A binder at this site faced a mixed chemical problem: the surface offered exposed strands carrying both polar and nonpolar side chains, with glutamates and lysines close by. Covering it meant burying greasy atoms without stranding charges. The target was an SCP2 sterol-binding domain-containing protein from Clostridia, possibly just one domain of it, and the binder was a nanobody. All structures and binding effects here, however plausible, were computed rather than measured.

Target sequence: MTYEQVVAKVKAKFADADASSIEGTQAIQINLEGKNVEGIFYIEAKDGKVNVEPYDYHDNWATVTIAPTNLLKILDGKLDPAAAYAADKVVINGSADAVMRILKLAK

Starting nanobody: DVQLVESGGGVVQPGGSLRLSCVASGYTVSRLSVGWYRQAPGKEREKVAHIYSRGQTTYADSAKGRFTISRDESKNTVYLQMNSLRPEDTAAYYCRAFFMDDTDSYWGQGTLVTVSS

The two are predicted to dock like this:
């Protein structure tokens, strides 16, 4: 699986997401750290929609360091994000609440 | 293969400082997650600090405010600056390199830190 394929799967999980419950603009940066896949993208909740783009974010509420496989498992509902956080499978610098709010928007 | 060599351990009085070094070879250190772990006699090995490939850091509660992990890419080296040392920091300190999706880890041989008056 390539970086581009990972980002495409994440975009698909958020394509129909409803961010109307999110106040203002909230974003998290994802740092993918896998043996064969590394890279960054942001997930931004703004104007009732979610944008996933392959860039750094300047005013992100949190930075998430995660393996691509564990991110996709969380988005597919196959890995509990709280359990992954406790096991150091998800590393969060900044607002953990913002991470949970945004990841819950995935379909 | 990644090879890791630790140095900088020694005997120091309580309140003192040491800087541990972990020199990596076989791979660029900025593409790895690197951490410091320690093991006191009769205890399990425990995390002290991690630095991730993009530069994010995490610390065990026992290390916060006293220890700083950092990286010098030009020397392919990760450091642990240890300040305000206490007798309970006495342990063998190990450098670990890993990828977050890999069950395999690369370990150094360790460096001894003794905090004693």

Numbering ran sequentially along each chain, without an antibody scheme. Edited residues always belonged to the binder, and the partners they touched to the target. Each variant was compared with the parent sequence, the best design up to then.

The first variant put methionine in place of Phe99, a CDR3 residue resting against the target's Lys35. It was worth a look because it was predicted to impair binding severely. No reliable pose emerged, so one could only infer that a flexible chain was a poor substitute for a flat ring beside the lysine.

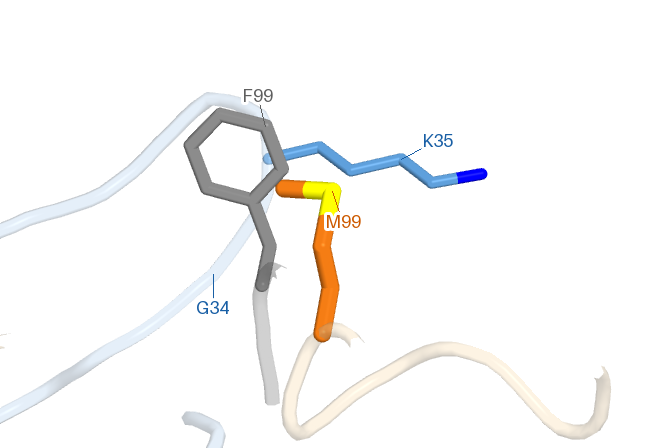
Methionine in place of Phe99 near Gly34 and Lys35, with the old side chain gray, the new one orange and target residues blue. Here and below, any dashes link polar atoms that lie close in one sampled model; some don't hold up in repeat predictions, and the text doesn't count them.

Next came leucine in place of Tyr52, which lay across Thr65 and Val91 from CDR2. Introducing it sharply decreased predicted affinity. Leucine kept both partners and new bonds formed elsewhere, but the binder's Ser53 and Arg54 lost their backbone hydrogen bonds to Glu33. The ring may have held the loop in register.

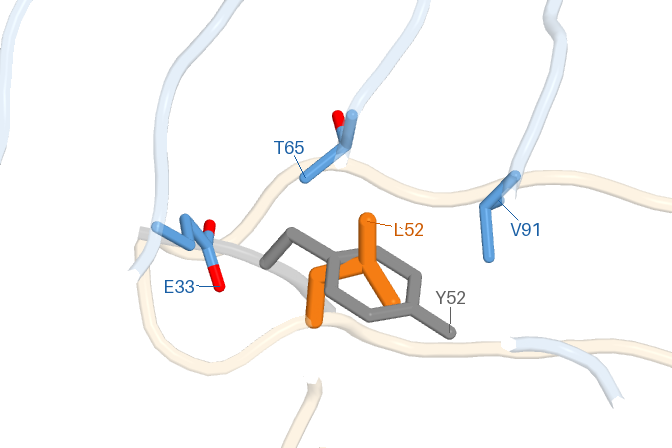
Leucine in place of Tyr52, with Glu33, Thr65 and Val91.

Methionine in place of Tyr52 was then paired with proline in place of Arg54, which touched Asn31 and Ile40 and made a backbone hydrogen bond to Glu33. Relative to the parent sequence, the pair seemed to strongly disfavor the modelled complex. The pose shifted, leaving Met52 against Asp88 and Val91, and Pro54 against Thr65 and Val91. Proline's missing backbone NH may have mattered, but neither edit was isolated.

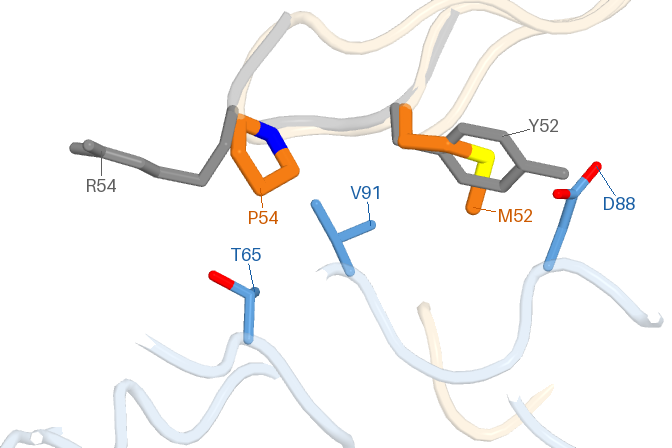
Methionine in place of Tyr52 and proline in place of Arg54 near Thr65, Asp88 and Val91, with the old binder overlaid on the new pose.

Another variant placed valine in place of Ser53, which hydrogen-bonded to Glu33 through both backbone and side chain. This likely left predicted complex formation unaffected. Valine kept the backbone bond and leaned against Glu33, suggesting that the hydroxyl was replaceable.

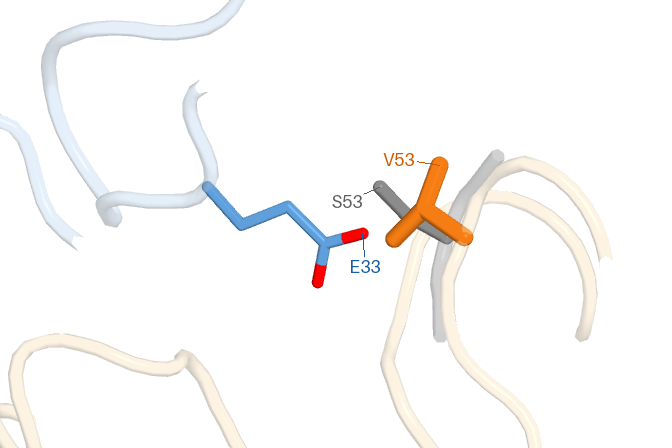
Valine in place of Ser53, beside Glu33.

In CDR1, phenylalanine went in place of Arg31, which only grazed Glu38. The edit deserved attention because it was predicted to impair binding badly. No dependable pose was found. So faint a contact hardly explained this, although losing a positive charge near an acidic patch may have contributed.

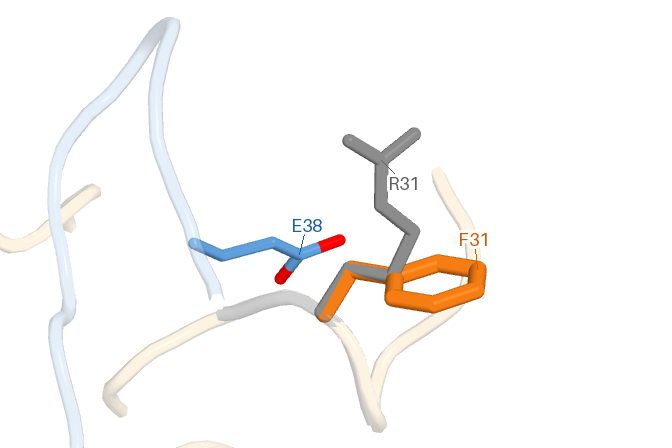
Phenylalanine in place of Arg31 near Glu38, with the variant overlaid on the earlier pose.

Isoleucine was tried in place of Ser53, with its hydrogen bonds to Glu33. Introducing it increased predicted affinity, and this variant became the parent sequence. Isoleucine kept the backbone bond and lay against both Glu33 and Glu38, while the binder's Asp104 took over a salt bridge to Lys35 from Asp102. Glutamates have nonpolar stems, and reaching a second one, as valine had not, plausibly helped.

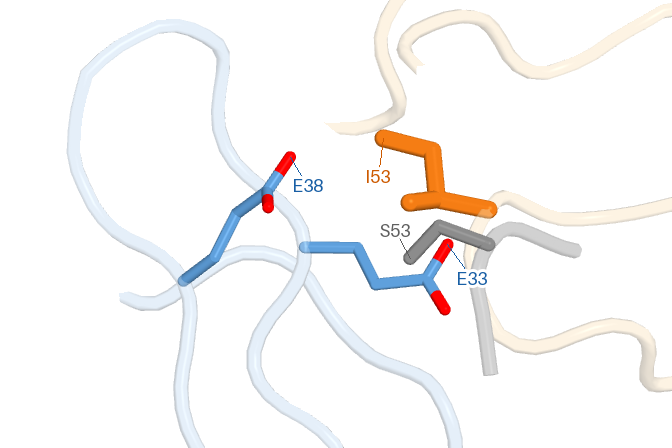
Isoleucine in place of Ser53, with Glu33 and Glu38.

Then came tyrosine in place of Arg54, the residue touching Asn31 and Ile40 and bonded through its backbone to Glu33. Relative to the parent sequence, it appeared to favor the modelled complex, and it was carried forward. Tyrosine retained those contacts, spread over Glu33, Glu38 and Gly39, and hydrogen-bonded to the Gly39 backbone. Glycine leaves the main chain exposed, which probably suited a flat ring with a polar tip.

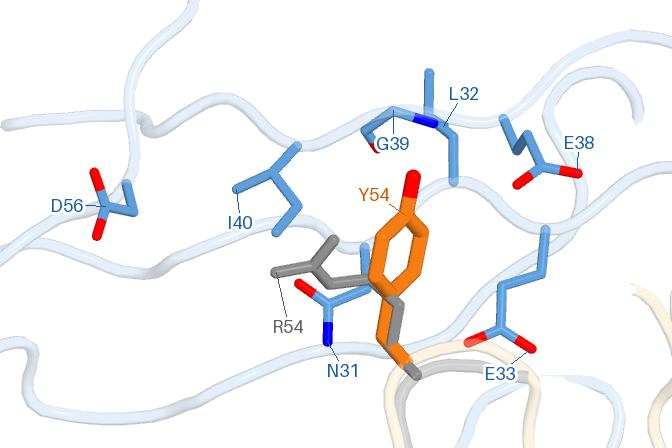
Tyrosine in place of Arg54, among Asn31, Glu33, Glu38, Gly39 and Ile40.

Glutamine followed in place of Ile53, which sat against Glu33 and held a backbone bond to it. This probably made no difference to predicted complex formation, and isoleucine stayed. Glutamine added hydrogen bonds to Glu38 and the Gly34 backbone, but these may only have repaid the cost of stripping water from its amide.

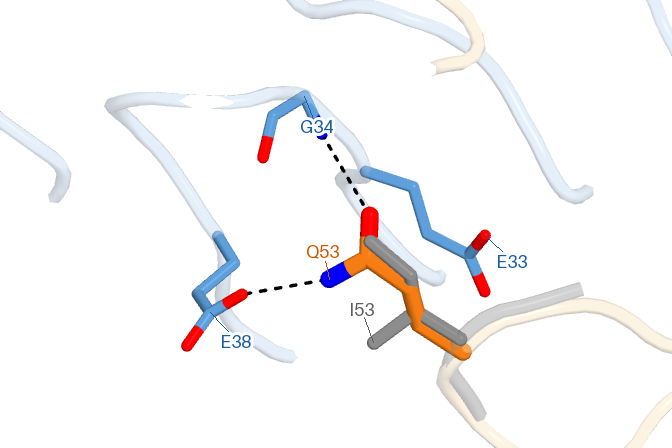
Glutamine in place of Ile53, with Glu33, Gly34 and Glu38.

One variant combined alanine in place of the binder's Ser33, which brushed the target's Glu33, with glutamate in place of Asp102, by then salt-bridged to Lys89. The pair merited a look because it was predicted to improve binding, and both edits entered the parent sequence. Ala33 had no steady partner, while Glu102 paired with Lys35. This comparison could not assign the gain to either edit.

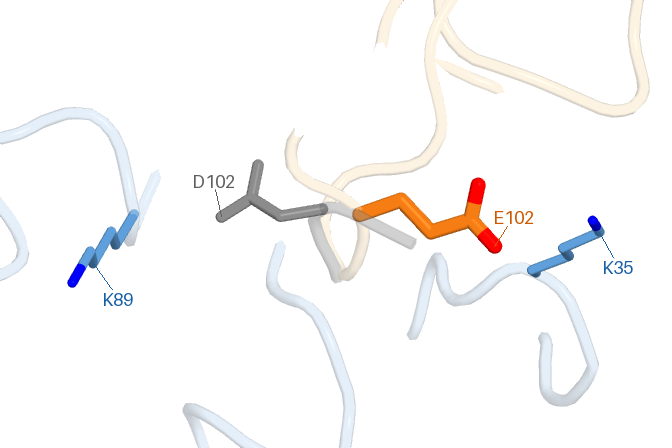
Glutamate in place of Asp102, with Lys35 and Lys89.

Tyrosine was next put in place of Asp101, which touched Gly34 and hydrogen-bonded to the Lys35 backbone. Introducing it greatly decreased predicted affinity. The ring met both residues but lacked the hydrogen bond; the binder's Phe99 also lost Lys35, and Tyr54 lost its backbone bond to Glu33. This target loop seemed to need a compact hydrogen-bond acceptor.

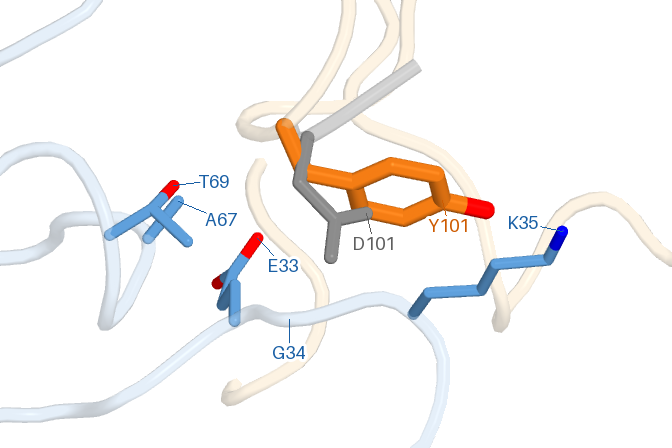
Tyrosine in place of Asp101, near Glu33, Gly34, Lys35 and Ala67.

Histidine went in place of Tyr27, a CDR1 residue in marginal contact with Lys35. Relative to the parent sequence, it seemed to leave the modelled complex unaffected, and it was not kept. Histidine found no lasting partner, consistent with a peripheral position.

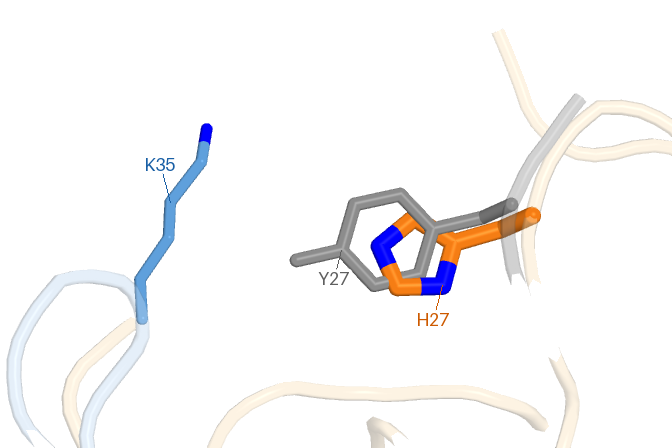
Histidine in place of Tyr27, near Lys35.

Methionine in place of Tyr54, which covered the patch around Gly39, came with aspartate in place of Glu102, the partner of Lys35. Together they likely disfavored complex formation, as computed. Asp102 kept the salt bridge, and Met54 touched the same residues as tyrosine but lost the hydrogen bond to Gly39. That loss was a plausible cause, though this variant alone could not establish it.

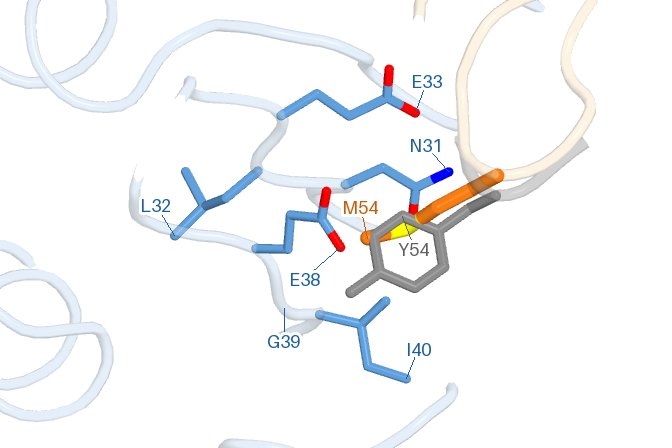
Methionine in place of Tyr54, among Asn31, Glu33, Glu38, Gly39 and Ile40.

Phenylalanine was then tried in place of Met100, which nestled against Thr65 and Ile66. It was instructive because it was predicted to impair binding. The ring additionally reached Glu33, Ala67 and Lys89, yet the binder's Thr57 lost its backbone bond to Asn93 and Tyr54 left Glu38. Rigid bulk here may have pried CDR2 out of place.

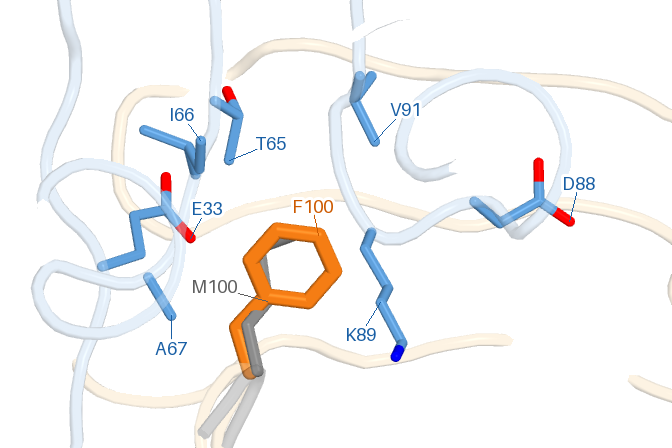
Phenylalanine in place of Met100, with Glu33, Thr65, Ile66, Ala67 and Lys89.

Aspartate in place of Glu102, which was salt-bridged to Lys35, was also tested alone. Introducing it left predicted affinity essentially unchanged, and glutamate stayed. The bridge survived, so either acid apparently served. This pointed to Met54 as the liability in the earlier pairing, and hinted that Ala33 had contributed to the earlier gain, for reasons its contacts did not reveal.

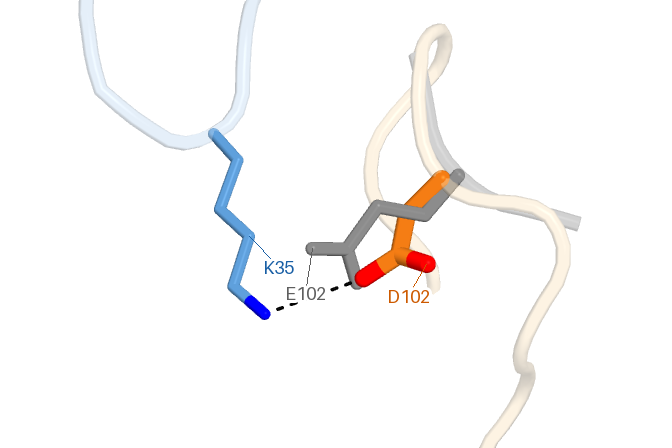
Aspartate in place of Glu102, beside Lys35.

Leucine went in place of Ile53, which spanned Glu33 and Glu38. Relative to the parent sequence, it appeared neutral for the modelled complex and was not adopted. Leucine kept both contacts and the backbone bond, suggesting that reach mattered more than branching.

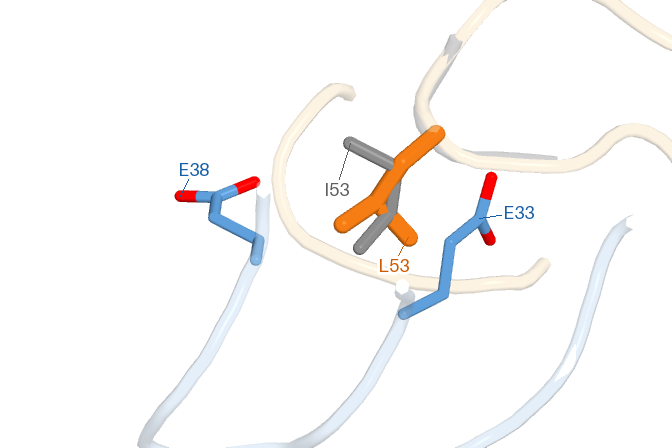
Leucine in place of Ile53, with Glu33 and Glu38.

Lysine in place of Ile53, over those same glutamates, was combined with serine in place of Phe99, the ring against Lys35. The pair likely disfavored complex formation, by a large predicted margin. Lys53 gained a salt bridge to Glu38, whereas Ser99 scarcely reached Lys35. Given the methionine result at position 99, losing the ring was the likelier cause, but the edits were not separated.

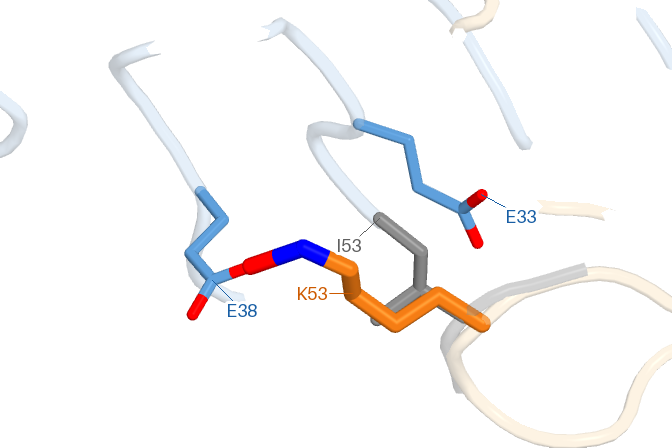
Lysine in place of Ile53, with Glu33 and Glu38.

The best design overall carried Ala33, Ile53, Tyr54 and Glu102. It was predicted to bind far better than the starting nanobody, with a confidently modelled interface.

Final nanobody: DVQLVESGGGVVQPGGSLRLSCVASGYTVSRLAVGWYRQAPGKEREKVAHIYIYGQTTYADSAKGRFTISRDESKNTVYLQMNSLRPEDTAAYYCRAFFMDETDSYWGQGTLVTVSS

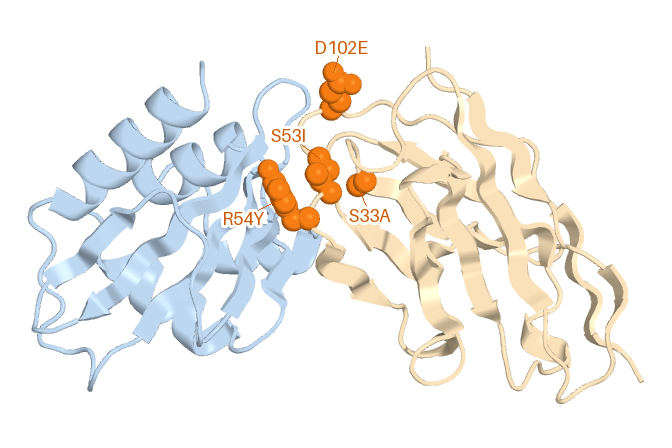
The final complex, with the target pale blue, the binder pale orange and the changed side chains as orange spheres.

The predictions favored a binder anchored by CDR2, with backbone hydrogen bonds from positions 53 and 54 to the target's Glu33 and from Thr57 to Asn93. They favored tyrosine at 52 over Thr65 and Val91, a side chain longer than valine at 53 (isoleucine, leucine or glutamine), and tyrosine at 54 to bond with the Gly39 backbone. In CDR3 they favored flexible methionine at 100, and surrounding the target's Lys35 with phenylalanine at 99, aspartate at 101 and either acid at 102. In CDR1 they supported Arg31, salt-bridged to Glu38 in the final model, and more tentatively Ala33. They argued against removing the rings at 52, 54 or 99, placing rings at 31, 100 or 101, and accepting extra contacts at the cost of backbone hydrogen bonds.